The surface this binder was modelled against mixes helix and loop, with methionine, valine and aromatic side chains lying alongside polar and charged ones. It belongs to a DinB-like domain-containing protein from Bacillales, and the sequence here may represent just one domain.

Target sequence: MSTFGTILPVWNAIQQRFHDMVKGLQEDDLQLQLANDSATVGYMLRHNAEVEYMFAFWFFGLPMPEELKVLTSRGSAGSPAVFTNLNELIQLLDASNAHLIEGMSGLPEEKWHETMKCPIGPSTPLEAVGRLMYHTGIHSGQISFLRKYGVVSQKEWVQ

Starting minibinder, 77 residues: SEAEERLDRVFEETVEEVAESDASEEEKEEIREVAERLKEFAKESGNPGFMKTIREQFENIEEDPSNYKGVAGFFFN

Structure prediction before any mutation:
């Protein structure tokens, strides 16, 4: 059995749960955060998509879309970028997932187990997919907490 | 290549602007190291789109040097 054939159902199971949660959000949920200067739900969703595109490039050889800007590498407080359109975030998450799966489907079997040098340190593509699963799980949990305990922060820096 | 030359130019501008900023000397050193690593990786990729992505990160750092931590976290974490 190929590594791709083995890992894809596992990836899809995680993605299904994550995407179902995202589709259940309200537009107003996207502004929830723990405090001023912390990541919002919308920021976390955008970040998840950007990391999937970056890993598809680093480990699977697919170039990042030319029009994709990396917006979630800024400091937490000062980003002018606003991630408050749920439909756009859902579409982006669908696109980044499809893009990564395309990259996985094209990777030769032997490459899945070869250690690569990359900015995050030595890793195999197989280990990288595991890291993405972990990353998605972290953000799913953070979003669940924010839906219960988060606030819409405003005004404090204006006053 | 033109992409590499543009990347080098934006890199030099960013390092120069950071050197004149309010950042601590330790932060200035860290920023130079992060920017150098990004430049080298982008050049090794040979990918003009990725070089553009990295130029945009240099601009983020130039706008506010403290952004380097988020940039490093995204690309090296």
């Amino acid at each position: 059995m190929s590594t791709f054939g083995t890992i894809l159902p596992v990836w899809n199971a995680i993605q299904q749960r994550f995407h179902d949660m995202v589709k259940g959000l309200q537009e107003d949920d996207l502004q929830l955060q723990l405090a001023n200067d912390s990541a919002t739900v919308g920021y976390m969703l955008r970040h998840n998509a950007e990391v999937e595109y970056m890993f598809a490039f680093w480990f699977f050889g697919l170039p990042m879309p030319e029009e994709l800007k990396v917006l979630t590498s800024r400091g937490s407080a000062g980003s002018p970028a606003v991630f408050t359109n749920l439909n756009e975030l859902i579409q982006l998450l669908d696109a980044s997932n499809a893009h990564l799966i395309e990259g996985m489907s094209g990777l030769p079997e032997e490459k899945w187990h070869e250690t690569m040098k990359c900015p995050i340190g030595p890793s195999t593509p197989l280990e990288a997919v595991g890291r993405l699963m972990y990353h998605t799980g972290i953000h799913s949990g953070q979003i669940s907490f924010l839906r219960k305990y988060g606030v819409v922060s405003q005004k404090e820096w204006v006053q | 290549s033109e992409a590499e030359e543009r990347l080098d130019r934006v890199f030099e501008e960013t390092v120069e602007e950071v050197a004149e900023s309010d950042a601590s000397e330790e932060e200035k050193e860290e920023i130079r190291e992060v920017a150098e690593r990004l430049k080298e990786f982008a050049k090794e990729s040979g990918n003009p789109g990725f070089m553009k992505t990295i130029r945009e990160q240099f601009e983020n750092i130039e706008e506010d040097p403290s952004n380097y931590k988020g940039v490093a976290g995204f690309f090296f974490n």

All structures and mutation effects below came from computational assessment of the interface, and none was measured in the lab. Each round mutated the parent sequence, meaning the best design up to that point. Residues belong to the binder unless identified as the target's.

## Round 1: Asn67, Gly70 and Phe76

The combination p.Asn67Trp + p.Gly70Asn + p.Phe76Tyr was predicted to be damaging. All three mutations enlarged residues in helix 4. Neither the starting design nor the variant could be placed reliably on the target, so contacts offered no explanation.

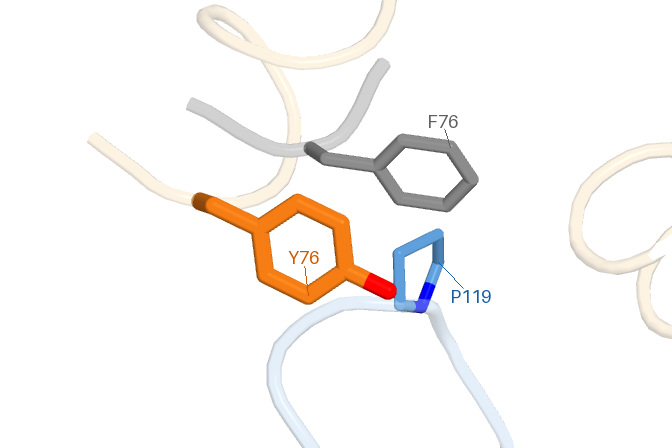
The p.Phe76Tyr site near target Pro119, with the old binder overlaid on the new pose; the old side chain is gray, the new one orange and target residues blue. Here and below, any dashes link polar atoms that lie close in one sampled model; the text goes by what most predictions agree on, which may be fewer bonds.

## Round 2: Ser45 and Phe50

With p.Ser45Met + p.Phe50Ala, the design was less likely to bind, by the model. Helix 2 gained a longer, greasier side chain, while helix 3 lost an aromatic ring. The binder's position stayed uncertain.

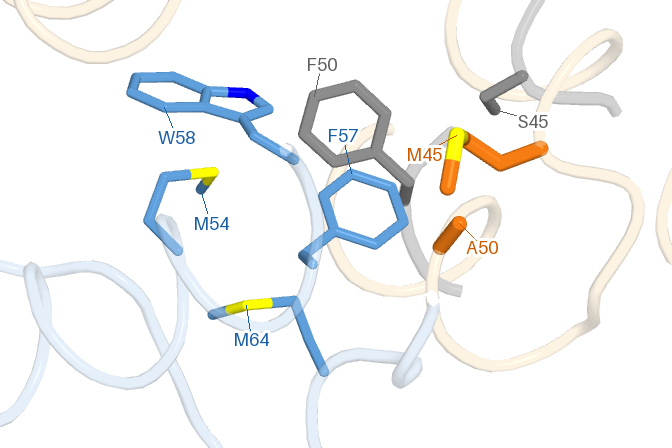
The p.Ser45Met + p.Phe50Ala sites with target Met54, Phe57, Trp58 and Met64.

## Round 3: Phe50, Asn67 and Phe76

A predicted loss followed p.Phe50Leu + p.Asn67Thr + p.Phe76Leu. The leucines kept hydrophobic character in helices 3 and 4 but gave up flat ring surfaces. There was no dependable complex from which to read a cause.

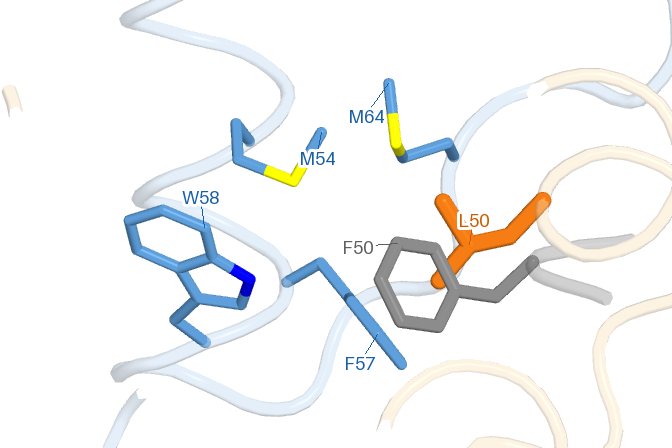
The p.Phe50Leu site with target Met54, Phe57, Trp58 and Met64.

## Round 4: Asn47, Asn67 and Phe76

The set p.Asn47Leu + p.Asn67Trp + p.Phe76Tyr was predicted to be damaging. Making a loop residue hydrophobic and repeating two helix 4 mutations still left the binding mode unresolved. The starting design remained the parent sequence.

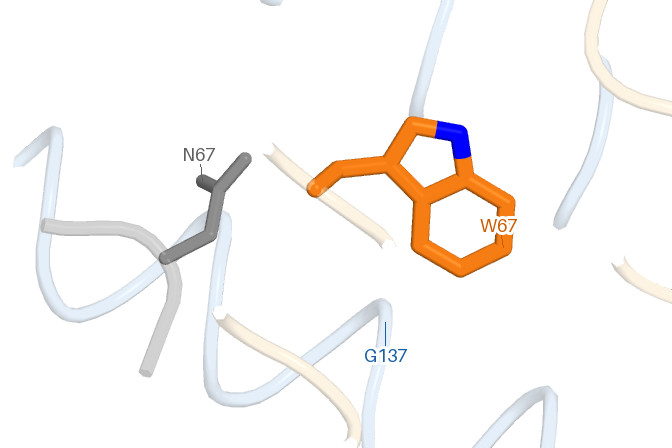
The p.Asn67Trp site near target Gly137, with the old binder overlaid on the new pose.

## Round 5: Phe41, Asn47 and Asn60

Together, p.Phe41Tyr + p.Asn47Asp + p.Asn60Leu gave a predicted gain and became the parent sequence. The binder now had a credible position. Tyr41 in helix 2 rested against target Pro119, the loop residue Asp47 against target Phe57, and Leu60 in helix 3 against target Arg74.

Aromatic rings often pair well with proline, and leucine can lie along the hydrocarbon stem of arginine. Either may have helped, though no mutation was tested alone.

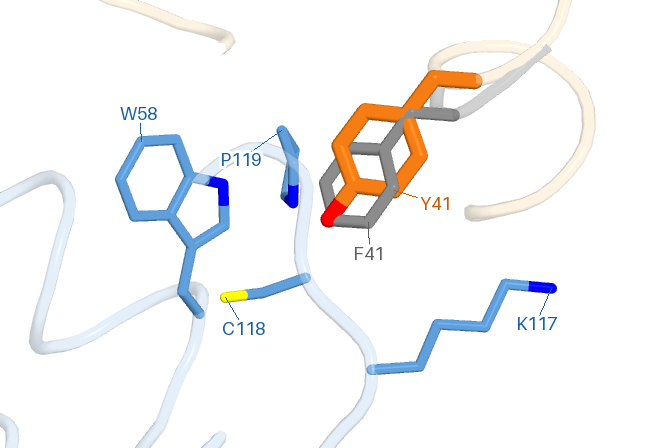
The p.Phe41Tyr site with target Trp58, Lys117, Cys118 and Pro119.

## Round 6: Val71 and Phe74

The pair p.Val71Leu + p.Phe74Thr brought a large predicted loss. In the parent's helix 4, Val71 formed a backbone-to-backbone hydrogen bond with target Ser73, while Phe74 nestled among target His47, Glu50, Val51, Met54, Val70 and Ser73.

The variant could no longer be placed reliably. Threonine is probably too small to fill the ring's space, although the accompanying leucine may also have contributed.

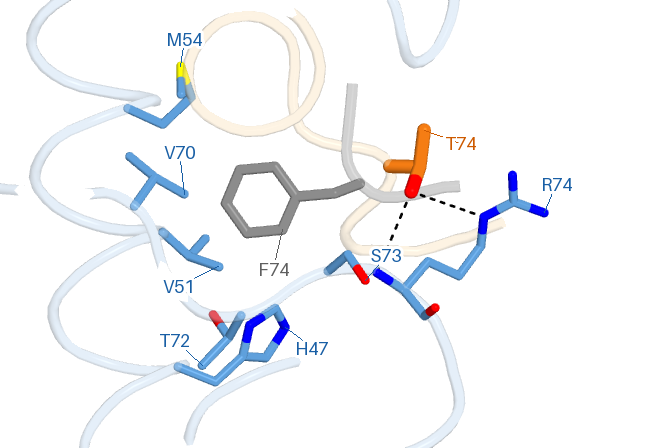
The p.Phe74Thr site with target His47, Val51, Met54, Val70 and Ser73.

## Round 7: Phe50 and Thr53

The mutations p.Phe50Tyr + p.Thr53Ile were predicted to be strongly advantageous, and both were carried forward. In helix 3, Tyr50 kept the ring's contacts with target Met54 and Phe57 and added a hydrogen bond to target Trp58. Ile53 kept threonine's contact with target Val70 and also reached target Met64, a natural hydrophobic match.

Nearby, Glu56 formed a salt bridge with target Lys69, although Lys52 also came close to that like charge. The gain could not be divided between the two mutations.

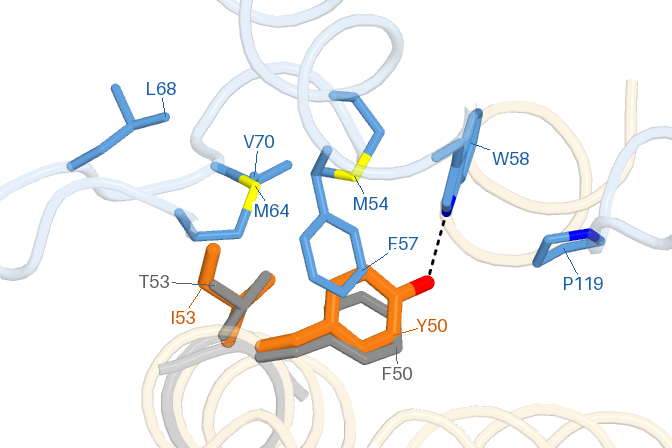
The p.Phe50Tyr + p.Thr53Ile sites with target Met54, Phe57, Trp58, Met64 and Val70.

## Round 8: Phe76

On its own, p.Phe76Leu made the design much less likely to bind, by the model. The helix 4 phenylalanine had sat against target Pro119, whereas leucine only grazed target Pro119 and Ile120. Asp47 gained contact with target Pro63, but Tyr50 lost its hydrogen bond to target Trp58. Looser packing at the proline may have been costly in this particular parent.

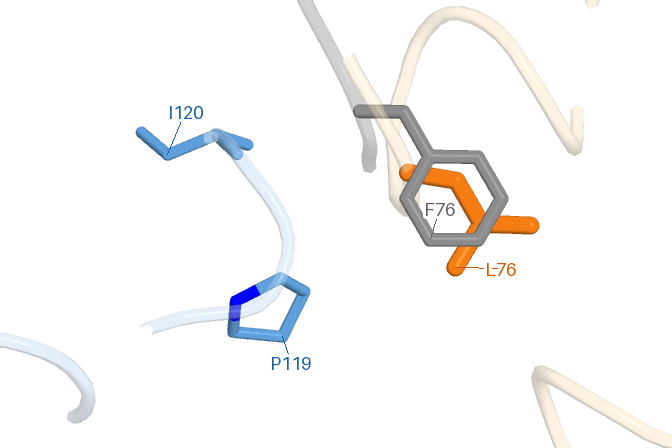
The p.Phe76Leu site with target Pro119 and Ile120.

## Round 9: Arg55

The single mutation p.Arg55Ala produced a predicted gain and joined the parent sequence. Neither side chain made consistent contact with the target. Elsewhere, however, new hydrogen bonds ran from Asp47 to the backbone of target Met64 and from Lys52 to the backbone of target Glu66. Alanine favors helices, so it may have acted indirectly by helping helix 3 settle.

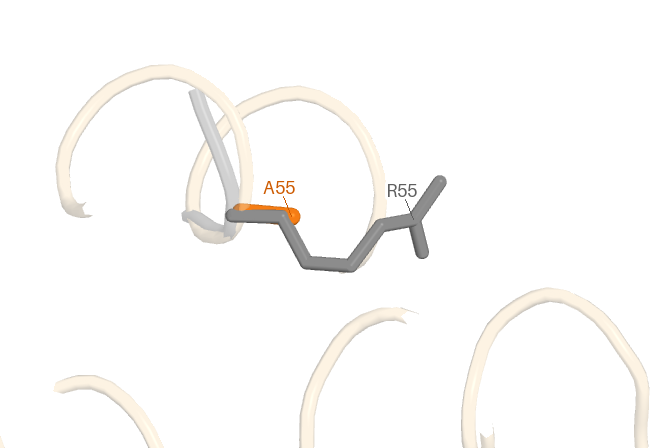
The p.Arg55Ala site, with no target residue close enough to be drawn.

## Round 10: Ser45, Tyr50 and Asn67

The trio p.Ser45Pro + p.Tyr50Val + p.Asn67Asp was predicted to be severely damaging. Ser45 had only brushed target Phe57, and Asn67 target Ser73 and Arg74. Tyr50, by contrast, had lain among target Met54, Phe57, Trp58 and Met64, hydrogen bonding to the tryptophan.

No convincing complex remained. Valine lacks tyrosine's reach and hydroxyl, and proline could have distorted helix 2, so there was more than one plausible cause.

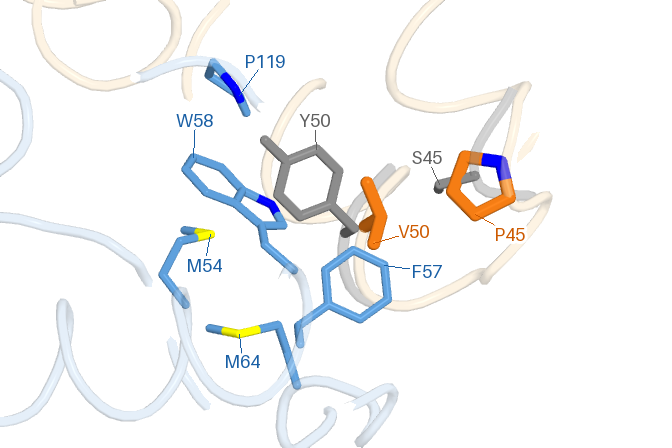
The p.Ser45Pro + p.Tyr50Val sites with target Met54, Phe57, Trp58, Met64 and Pro119.

## Round 11: Tyr41, Tyr50 and Phe75

Combining p.Tyr41Thr + p.Tyr50Asp + p.Phe75Trp led to a large predicted loss. Tyr41 had contacted target Trp58 and Pro119, Tyr50 had covered the patch around target Phe57, and Phe75 in helix 4 had met target Met54.

The variant's placement was unreliable. Removing two rings, putting a charge by a hydrophobic patch and enlarging a third ring could each have disturbed the fit.

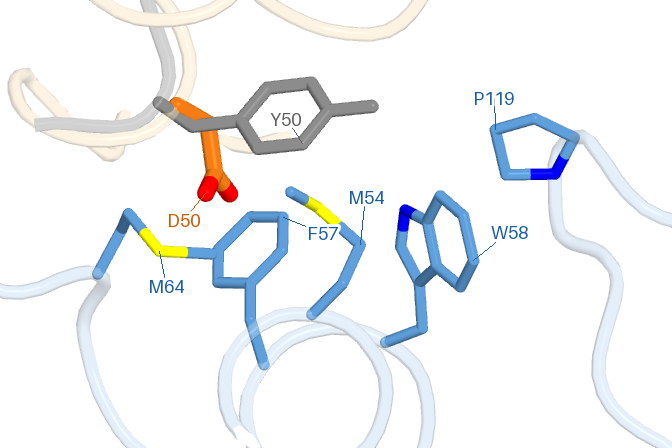
The p.Tyr50Asp site with target Met54, Phe57, Trp58 and Met64, with the variant overlaid on the earlier pose.

## Round 12: Tyr41, Asn67 and Phe76

After p.Tyr41Lys + p.Asn67Met + p.Phe76Tyr, the design was far less likely to bind, by the model. Tyr41 and Phe76 had both leaned on target Pro119, while Asn67 was peripheral. The binder now had no well-defined position. A flexible, charged lysine may have replaced the ring poorly, but its effect was not isolated.

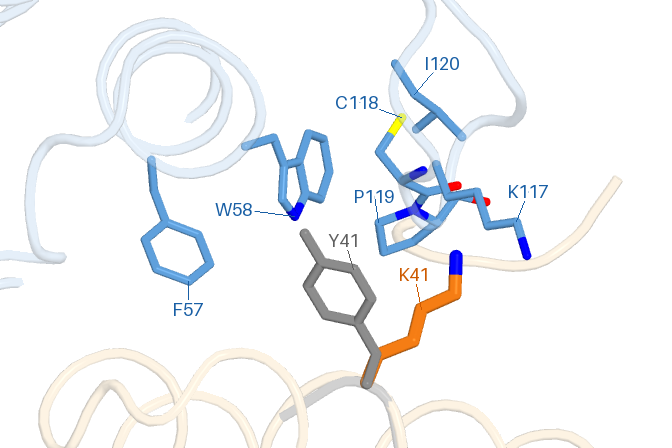
The p.Tyr41Lys site with target Trp58, Cys118 and Pro119, with the variant overlaid on the earlier pose.

## Round 13: Ala23, Lys39 and Phe76

The set p.Ala23Ile + p.Lys39Tyr + p.Phe76Leu was predicted to be advantageous, and all three entered the parent sequence. Position 23 in a loop and position 39 in helix 2 had no lasting target contact before or after. Leu76 again traded phenylalanine's packing on target Pro119 for a glancing touch of target Pro119 and Ile120.

Phe75 gained contact with target Val70, while target Trp58 lost its contact with Tyr41 and its hydrogen bond with Tyr50. These shifts did not clearly explain the gain. The contrast with round 8 showed that a mutation costly on its own can be part of a favorable combination in another background.

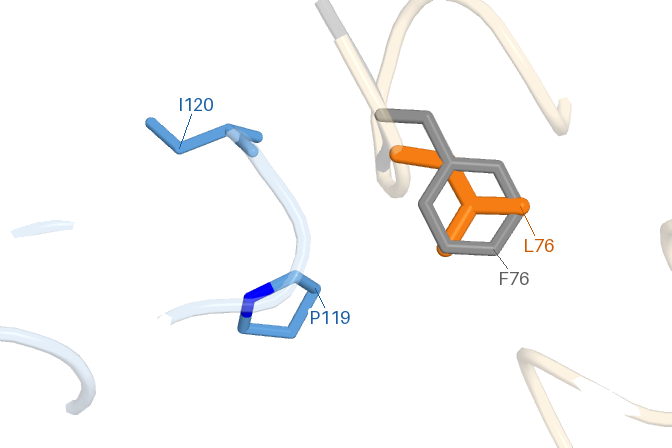
The p.Phe76Leu site beside target Pro119 and Ile120.

## Round 14: Tyr41 and Leu76

For p.Tyr41Phe + p.Leu76Arg, the result was a large predicted loss. Phe41 retained tyrosine's contacts with target Cys118 and Pro119 and added target Trp58. Arg76 skimmed target Pro119 and Ile120, as leucine had, but also approached target Arg131, a possible source of repulsion.

Tyr50 regained its hydrogen bond to target Trp58, and Phe75 exchanged target Val70 for that tryptophan. Meanwhile, Asp47 and Lys52 lost their hydrogen bonds to the target backbone, which may have outweighed the new contacts.

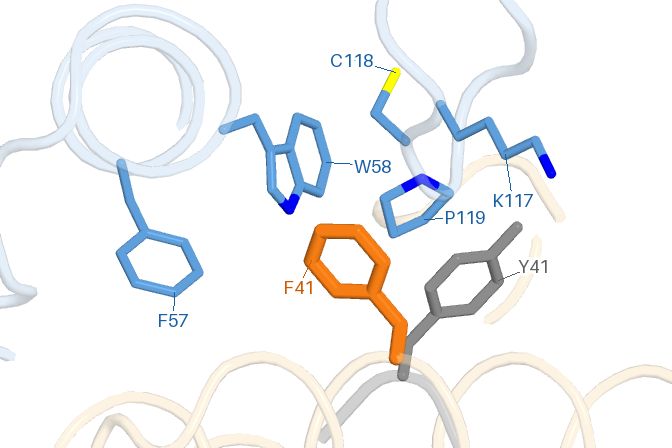
The p.Tyr41Phe site with target Phe57, Trp58, Cys118 and Pro119.

## Round 15: Pro48

Alone, p.Pro48Tyr was predicted to be damaging. The proline, at the start of helix 3, had lightly touched target Glu66, and the tyrosine found no steady partner. Proline often suits the first turn of a helix, so the cost may have lain in the binder's own shape.

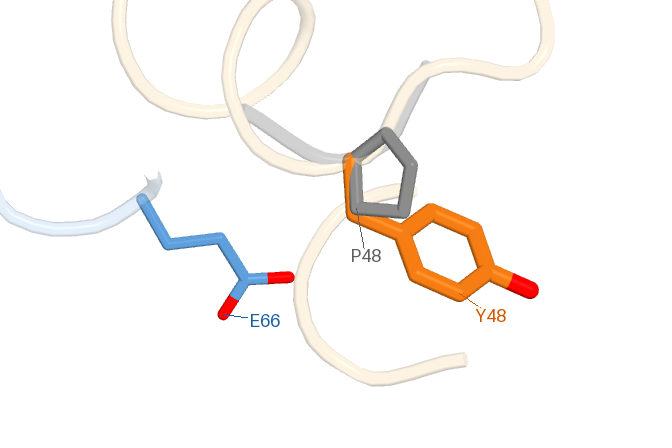
The p.Pro48Tyr site with target Glu66.

## Round 16: Phe75

The mutation p.Phe75Met caused a large predicted loss. Phenylalanine had spanned target Met54 and Val70, but methionine kept only the former. Target Trp58 recovered its contact with Tyr41 and its hydrogen bond with Tyr50, and Leu76 settled against target Pro119, yet these did not compensate. This suggested that a broad, rigid ring suited the site better than a flexible hydrophobic chain.

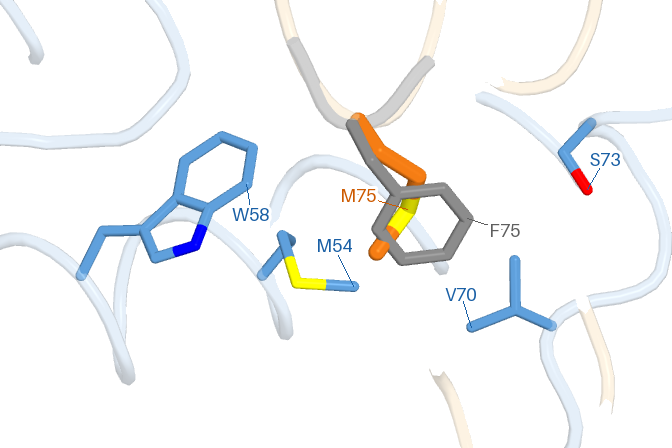
The p.Phe75Met site with target Met54, Trp58, Val70 and Ser73.

## Round 17: Tyr41, Asp47 and Leu60

With p.Tyr41Phe + p.Asp47Glu + p.Leu60Pro, the design was much less likely to bind, by the model. Tyr41 had met target Cys118 and Pro119, Asp47 target Phe57 and the Met64 backbone, and Leu60 target Arg74.

The variant had no trustworthy placement. Proline may have disrupted helix 3, the longer glutamate may have misplaced a hydrogen bond, or the tyrosine hydroxyl may have mattered.

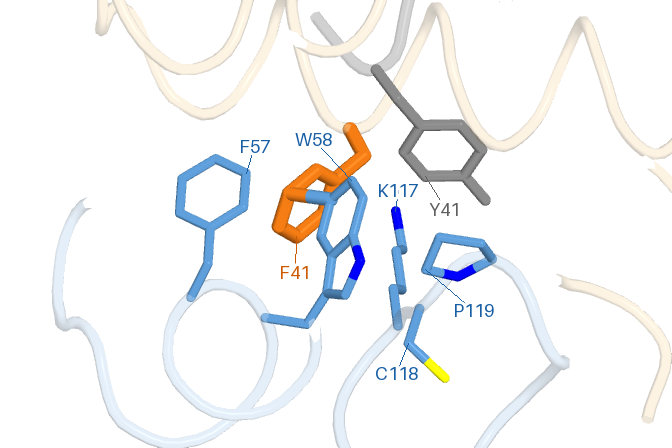
The p.Tyr41Phe site with target Trp58, Lys117, Cys118 and Pro119.

## What the predictions favor

The best design was the one from round 13, a large predicted gain over the start, with a confidently modelled interface. It carried p.Ala23Ile + p.Lys39Tyr + p.Phe41Tyr + p.Asn47Asp + p.Phe50Tyr + p.Thr53Ile + p.Arg55Ala + p.Asn60Leu + p.Phe76Leu.

Final sequence: SEAEERLDRVFEETVEEVAESDISEEEKEEIREVAERLYEYAKESGDPGYMKIIAEQFELIEEDPSNYKGVAGFFLN

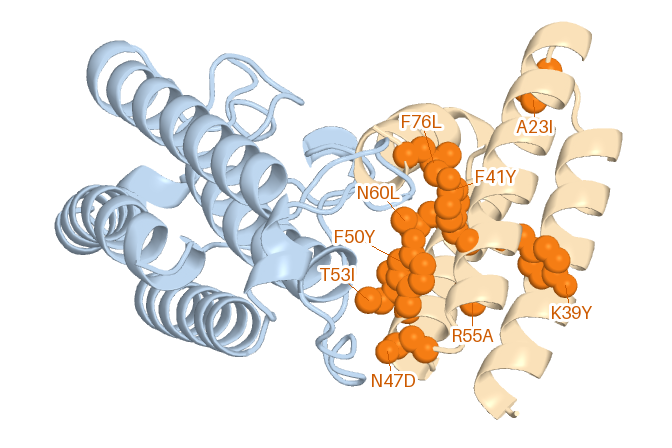
The whole final complex, with the target pale blue, the binder pale orange and side chains that differ from the start as orange spheres.

The predictions favor aromatic side chains around target Met54, supplied by Tyr50, Phe74 and Phe75, with the cleanest evidence at position 75. Around them, the favored design placed a tyrosine at 41 against target Cys118 and Pro119, an aliphatic Ile53 against target Met64 and Val70, and Leu60 against target Arg74.

Polar contacts completed the modelled interface. Asp47 and Lys52 hydrogen bonded to the backbone of a target loop, Glu56 paired with target Lys69, and Gln57 bonded to target Ser73 and the backbone of target Val70. Val71 and Asn77 added backbone hydrogen bonds with target Ser73 and Arg131, respectively.

The predictions argue against replacing Phe75 with methionine or Pro48 with tyrosine. Less directly, since these came in combinations, they disfavor small or charged residues at 41 and 50, threonine at 74, arginine at 76 and new prolines in helices. Extra contact with target Trp58 did not guarantee a predicted gain, and leucine at 76 needs judging with the rest of the sequence.